# Fitting a nanobody to the helical surface of a SAM domain

The surface this nanobody covers is a patch of short helices and connecting loops on a SAM domain-containing protein from Boreoeutheria. A histidine and an exposed glutamate lie on one side, with a run of mostly nonpolar residues next door.

Target sequence: MPTRPASSPSPDGQDARRPRSRNPSTWTVEDVVWFVKDADPQALGPHVELFRKHEIDGNALLLLKSDMIMKYLGLKLGPALKLCYHIDKLKQAKF

Starting nanobody: QVQLVESGGGLVQPGRSLRLSCAASGYIIVLFLTAWYRQAPGKQRELVASIDSLGSTKYADSVKGRFTISRDNGKNTVYLQMNSLKPEDTAVYYCNVNNRKYWGQGTQVTVSS

Residues are numbered sequentially along each chain, without an antibody numbering scheme. The structures and binding effects described here all come from computation, and none has been measured.

Initially, the binder's CDR1 loop lies across the target's His54, Glu55, Ala60, Leu63 and Tyr72, while CDR3 gathers around Glu55. Each design is made from the best one so far, called the reference, and compared with it.

## CDR1 and the target's Glu55

The binder's Phe32 rests against the target's Glu55 and Ala60. Could Phe32→His give the binder a tighter hold?

Prediction: Yes, a tighter hold. His32 keeps the Glu55 contact, gives up Ala60 and gains a hydrogen bond to the backbone of the target's His54. A ring that can form hydrogen bonds probably suits this polar spot better than a purely nonpolar one. This design becomes the reference.

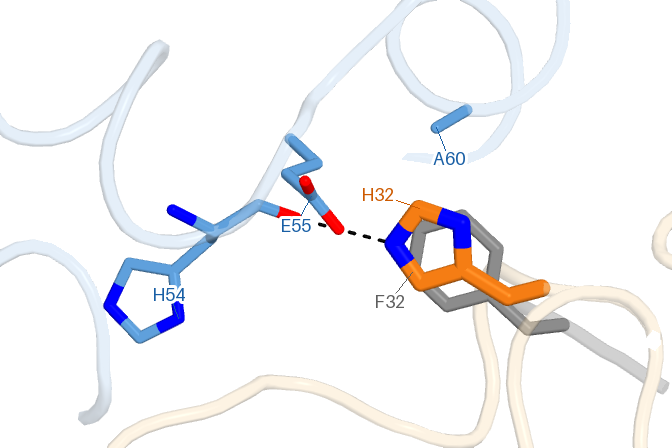
Phe32→His beside the target's His54, Glu55 and Ala60, with the old side chain in gray, the new one in orange and target residues in blue. Only one of the repeated predictions is pictured each time, with dashes for its possible hydrogen bonds; the text counts only contacts that most of the models share.

The binder's Leu31 sits on the target's Ala60 and Leu63, while its Ser53, in CDR2, grazes Asn59 and Leu63. Would Leu31→Ile with Ser53→Ala make a better binder?

Prediction: Yes, a better binder. Ile31 keeps both contacts and adds the target's Leu64, while Ala53 only brushes Leu63. Isoleucine's shape may fit this nonpolar patch more fully, though neither mutation is tried alone. Both carry forward into the new reference.

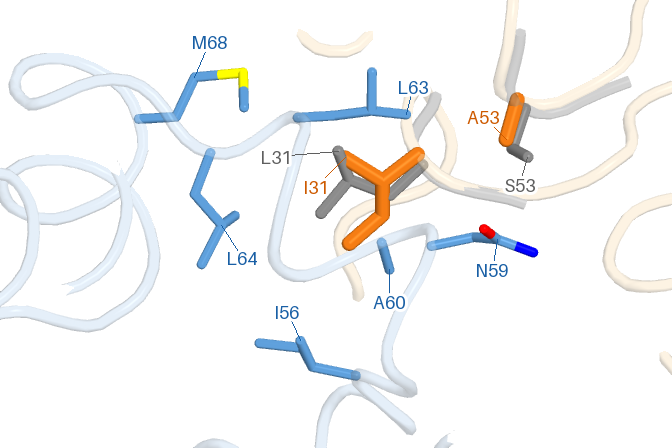
Leu31→Ile and Ser53→Ala with the target's Ile56, Asn59, Ala60, Leu63, Leu64 and Met68.

The binder's Gly26 skims the target's Lys53 and His54. Its Tyr27 and Tyr102 both lean on Glu55 and hydrogen-bond to it, and Tyr27 also contacts His54. Is the combination of Gly26→Ala, Tyr27→His and Tyr102→Arg affinity-enhancing, affinity-reducing or neutral?

Prediction: Strongly affinity-reducing, with no reliable bound structure. Arginine could in principle pair with glutamate, but giving up two tyrosines that supply both packing and hydrogen bonds may cost much more.

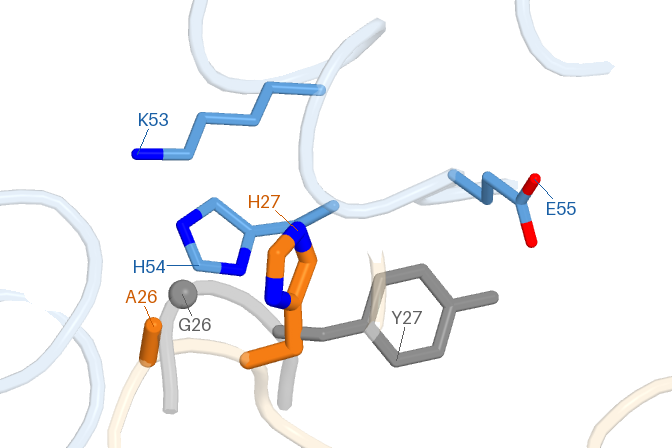
Tyr27→His and Gly26→Ala near the target's Lys53, His54 and Glu55.

## CDR2 and the length of CDR1

The binder's Leu54, in CDR2, has no consistent contact with the target. Which way does affinity move with Leu54→Asp?

Prediction: It stays about where it is. Asp54 just reaches the target's Leu63, and the binder's Ile31 picks up Met68, without a clear benefit. This position seems peripheral enough to tolerate a charge. The reference keeps leucine.

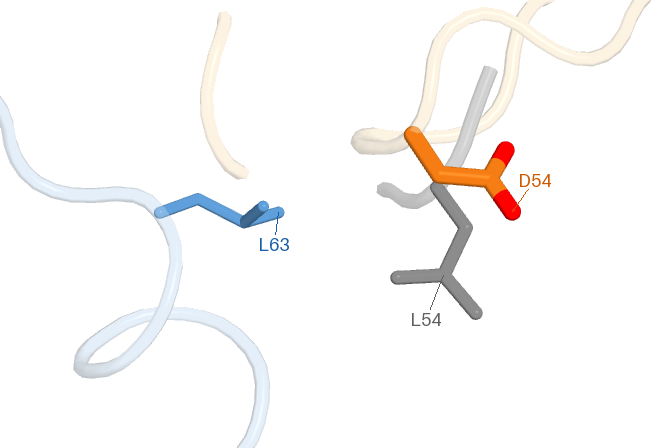
Leu54→Asp beside the target's Leu63.

The binder's Tyr27 lies against the target's His54 and Glu55, hydrogen-bonding to the latter. Would Tyr27→Val be a step backward?

Prediction: Yes, binding worsens sharply, and the binder has no dependable placement. Valine lacks both the broad ring and the hydroxyl, so this single mutation suggests that tyrosine's reach and polar tip matter here.

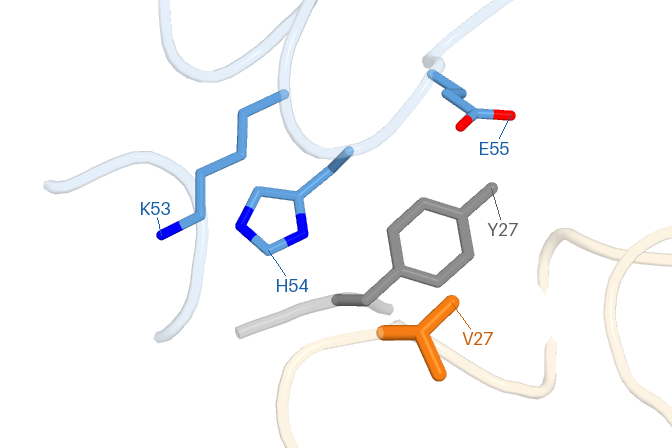
Tyr27→Val with the target's Lys53, His54 and Glu55.

The binder's Val30 makes only glancing contact with the target's Met68. Would Val30→Pro be worth keeping?

Prediction: No, binding declines steeply. Pro30 still grazes Met68, but neighboring Ile31 loses the target's Leu63. Proline restricts the backbone and removes an amide hydrogen, so it may bend CDR1 away from a good fit.

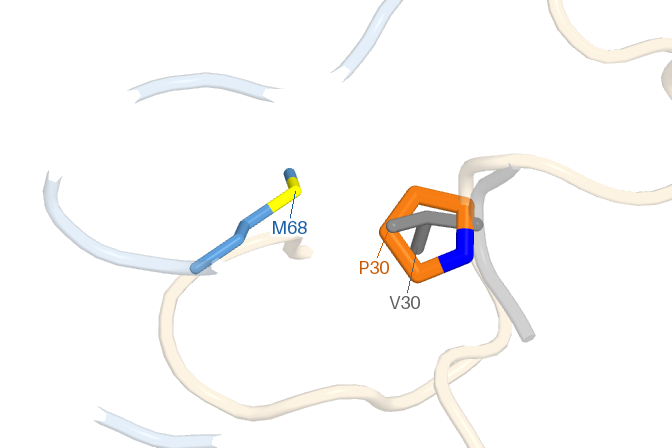
Val30→Pro next to the target's Met68.

On the binder, Gly26 lies at the edge of the target's Lys53 and His54, Leu54 has no stable partner, and Tyr102 contacts and hydrogen-bonds to Glu55. Could Gly26→Glu, Leu54→Phe and Tyr102→Leu tighten the hold?

Prediction: No, a much looser hold, with no trustworthy arrangement of the complex. Leucine cannot replace the tyrosine's hydrogen bond, which is one plausible cause among three simultaneous changes.

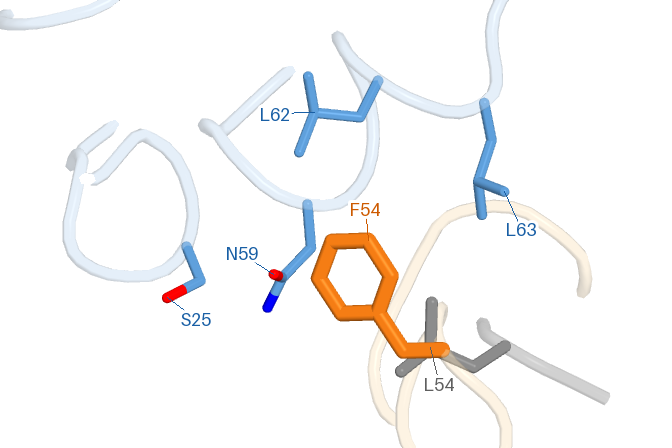
Leu54→Phe with the target's Ser25, Asn59, Leu62 and Leu63.

The binder's Ile31 nestles against the target's Ala60, Leu63 and Leu64, while its Leu54 stands clear. Would Ile31→Glu with Leu54→Arg yield a better binder?

Prediction: No, a far worse one, whose position on the target is uncertain. Pressing a carboxylate against nonpolar side chains costs it its surrounding water, making Glu31 the likelier cause, although Arg54 may contribute.

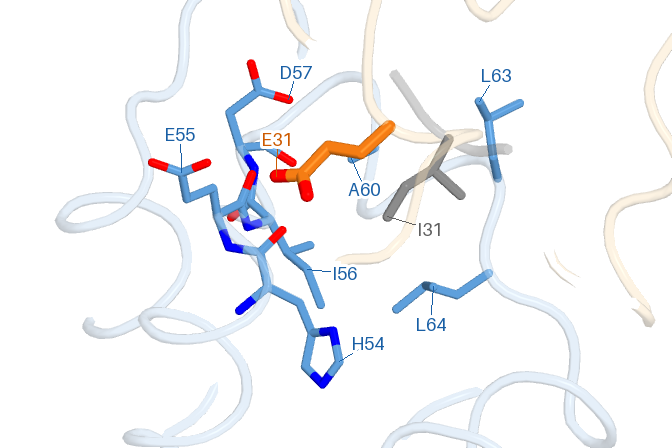
Ile31→Glu, laid onto the reference's pose, with the target's His54, Glu55, Ile56, Asp57, Ala60, Leu63 and Leu64.

## Around the target's His54 and Tyr72

The binder's Ile28 makes a backbone hydrogen bond to the target's His54 and fits against His54, Tyr72 and Leu73. Its His32 bonds to the His54 backbone and touches Glu55, with which Lys101 forms a salt bridge. Do Ile28→Leu, His32→Tyr and Lys101→Asn together enhance affinity, reduce it or leave it alone?

Prediction: They reduce it greatly, and no convincing complex emerges. The mutations reshape one contact, enlarge a hydrogen-bonding ring and remove a charge pair, any of which could matter.

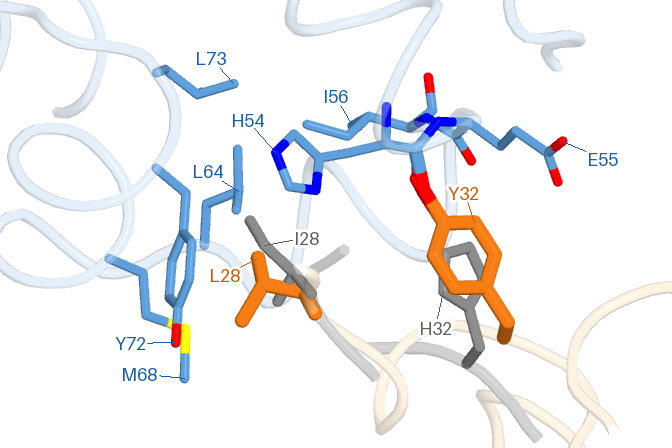
Ile28→Leu and His32→Tyr with the target's His54, Glu55, Ile56, Leu64, Met68, Tyr72 and Leu73.

The binder's Ile28 occupies the space beside the target's His54, Tyr72 and Leu73. Where does affinity go with Ile28→Phe alone?

Prediction: Far downward, with no settled binding position. Being hydrophobic is apparently not enough. The site may select for isoleucine's particular shape, which a rigid, flat ring cannot reproduce.

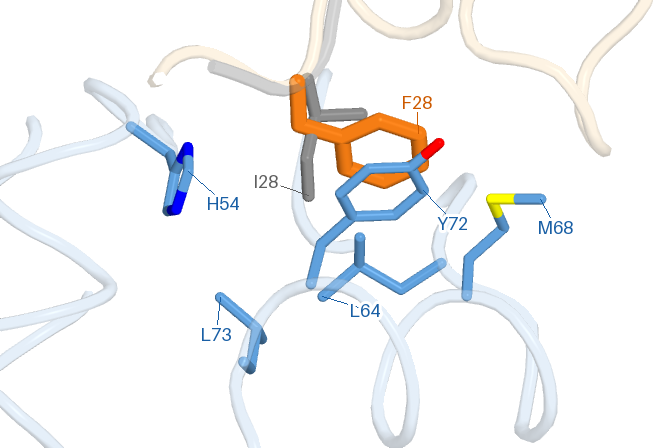
Ile28→Phe among the target's His54, Leu64, Met68, Tyr72 and Leu73.

The binder's Gly26 lightly touches the target's Lys53 and His54, its Ala53 brushes Leu63, and its Leu54 makes no lasting contact. Would Gly26→Phe, Ala53→Asp and Leu54→Tyr set the binder back?

Prediction: Yes, a long way, leaving its placement unresolved. These slight contacts explain little. Added bulk at position 26 or a charge near the target's Leu63 might be responsible.

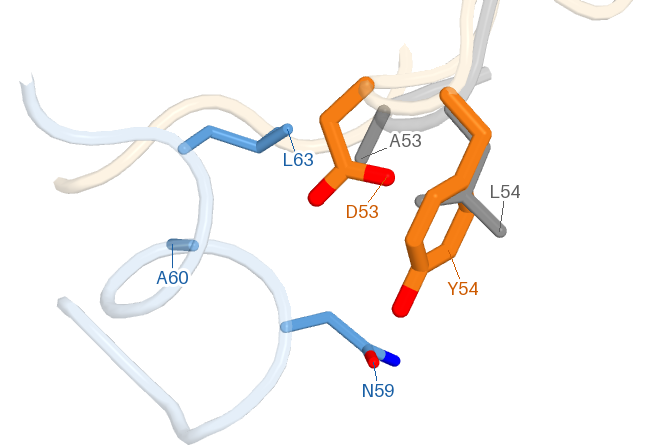
Ala53→Asp and Leu54→Tyr, superimposed on the reference's pose, with the target's Asn59, Ala60 and Leu63.

With no side chain, the binder's Gly26 only just meets the target's Lys53 and His54. Is Gly26→Tyr worth adopting on its own?

Prediction: No, binding falls heavily, and the complex cannot be modelled with confidence. A large aromatic ring may crowd this edge or disturb the loop that positions the binder's Tyr27 and Ile28.

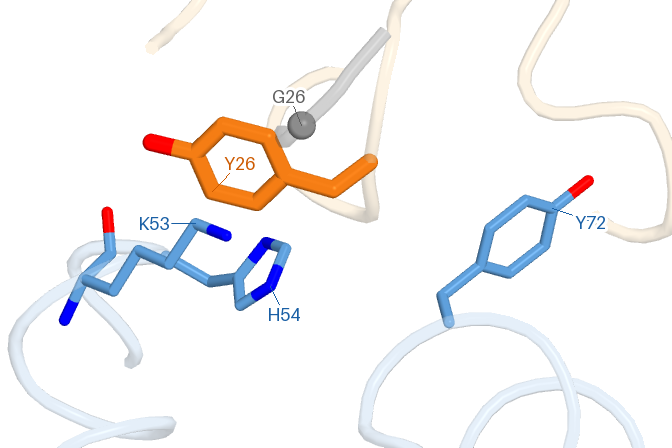
Gly26→Tyr, placed on the reference's pose, near the target's Lys53, His54 and Tyr72.

## CDR1 and CDR3 along Lys53 to Glu55 of the target

The binder's His32 hydrogen-bonds to the target's His54 backbone and rests on Glu55, while its Asn98 hydrogen-bonds to Glu55. Could His32→Ile with Asn98→Ser strengthen the grip?

Prediction: No, a much weaker grip, without a credible bound structure. Isoleucine's side chain cannot hydrogen-bond, and serine may be too short to reach Glu55, so two polar links are at risk together.

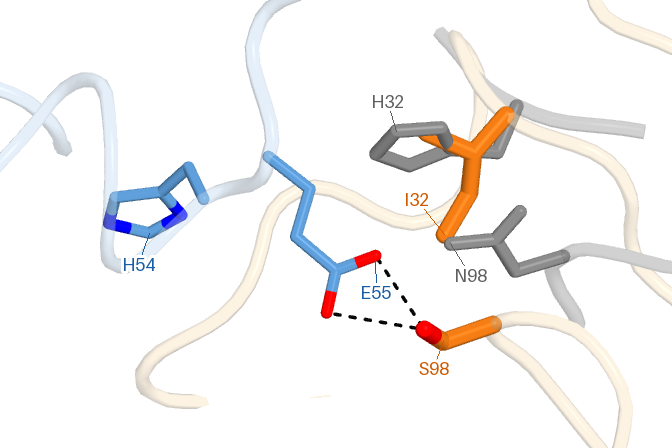
His32→Ile and Asn98→Ser beside the target's His54 and Glu55.

The binder's Gly26 borders the target's Lys53 and His54, and its Ile28 contacts His54, Tyr72 and Leu73. Would Gly26→Asp with Ile28→Val improve the binder?

Prediction: No, it is far worse, with no clear docking position. Valine keeps isoleucine's branching but loses a carbon, possibly leaving a gap. Aspartate's effect cannot be separated, but a nearby target lysine does not rescue the pair.

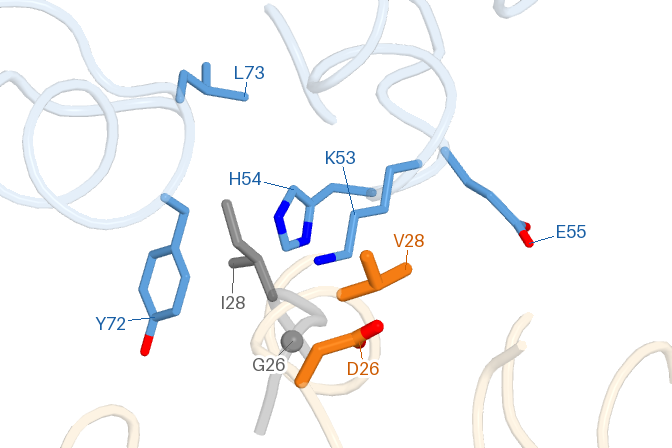
Ile28→Val and Gly26→Asp with the target's Lys53, His54, Glu55, Tyr72 and Leu73.

The binder's Tyr27 and Asn98 both hydrogen-bond to the target's Glu55, while Tyr27 and Ile28 both press on His54. How should Tyr27→Trp, Ile28→Gly and Asn98→Ser be classed: enhancing, reducing or neutral?

Prediction: Strongly affinity-reducing, and the bound arrangement is in doubt. Glycine removes the side chain that meets the target's Tyr72 and Leu73, while the other mutations alter two partners of Glu55. The cost may well be shared.

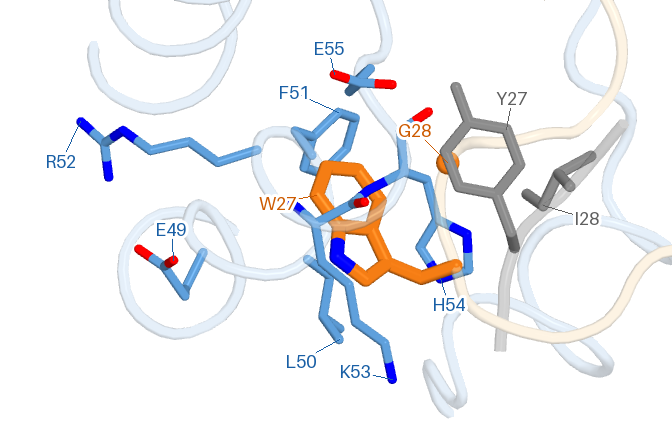
Tyr27→Trp and Ile28→Gly, overlaid on the reference's pose, along the target's Glu49 through Glu55.

The binder's Ile28 and His32 each hydrogen-bond to the target's His54, with Ile28 also meeting Tyr72 and Leu73 and His32 meeting Glu55. Which way does affinity move with Ile28→Leu and His32→Tyr when Lys101 is retained?

Prediction: Steeply downward, again without a reliable complex. The earlier loss with this pair therefore does not require removing the binder's Lys101. Leucine's different branching, tyrosine's greater length or both may spoil the fit.

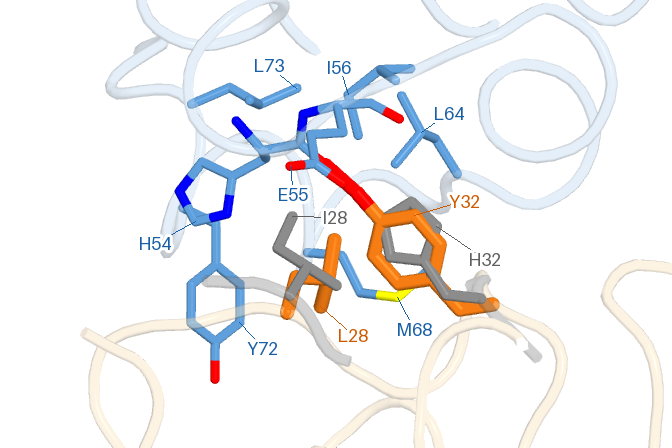
Ile28→Leu and His32→Tyr against the target's His54, Glu55, Ile56, Leu64, Met68, Tyr72 and Leu73.

The binder's Gly26 skirts the target's Lys53 and His54, while its Leu33 and Arg100 have no regular target contact. Would Gly26→Asn, Leu33→Pro and Arg100→Gly be a step backward?

Prediction: No, a large step forward. Asn26 still only grazes Lys53 and His54, and Pro33 and Gly100 have no steady partners. The gains appear elsewhere: the binder's Ile31 adds the target's Ile56 and Met68, and its framework Asn76 hydrogen-bonds to Tyr72. Changed loop geometry may seat the binder better, though no single mutation can take the credit. All three carry forward.

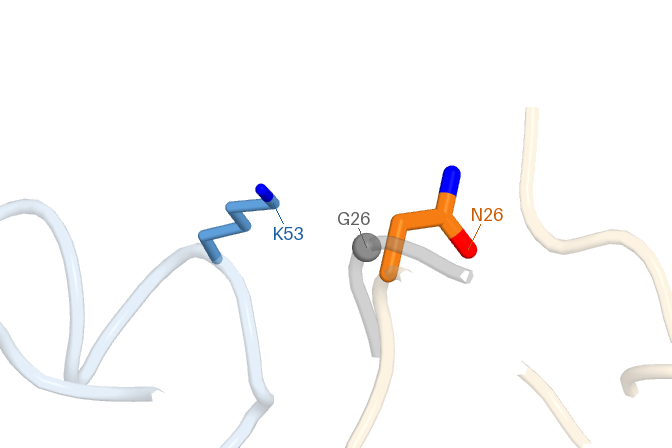
Gly26→Asn beside the target's Lys53.

## The whole interface

This last design is the best overall, predicted to bind far better than the start and with a confidently modelled interface. It carries Gly26→Asn, Leu31→Ile, Phe32→His, Leu33→Pro, Ser53→Ala and Arg100→Gly.

Final nanobody: QVQLVESGGGLVQPGRSLRLSCAASNYIIVIHPTAWYRQAPGKQRELVASIDALGSTKYADSVKGRFTISRDNGKNTVYLQMNSLKPEDTAVYYCNVNNGKYWGQGTQVTVSS

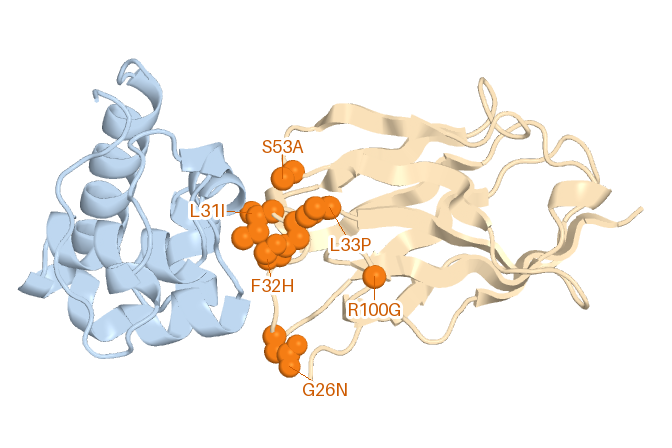
The final complex, with the target in pale blue, the binder in pale orange and side chains that differ from the start as orange spheres.

The predictions favor surrounding the target's Glu55 with polar partners: hydrogen bonds from the binder's Tyr27, Asn98 and Tyr102, and a salt bridge from Lys101. Of these, only Tyr27 is tested alone. At binder position 32 they favor histidine, which bonds to the target's His54 backbone.

On the nonpolar side, they favor two isoleucines. The binder's Ile28 fits against the target's His54 and Tyr72, and Ile31 covers Ile56, Ala60, Leu63, Leu64 and Met68. The binder's framework completes the interface, with Asn73 against Met68 and Asn76 bonded to Tyr72.

The clearest mutations to avoid are tyrosine at binder position 26, valine at 27, phenylalanine at 28 and proline at 30. Combinations that put a charge at 31 or remove partners of the target's Glu55 also fare poorly. Overall, the predictions favor preserving the polar cluster and the two isoleucines, and exploring the loop residues that may position them.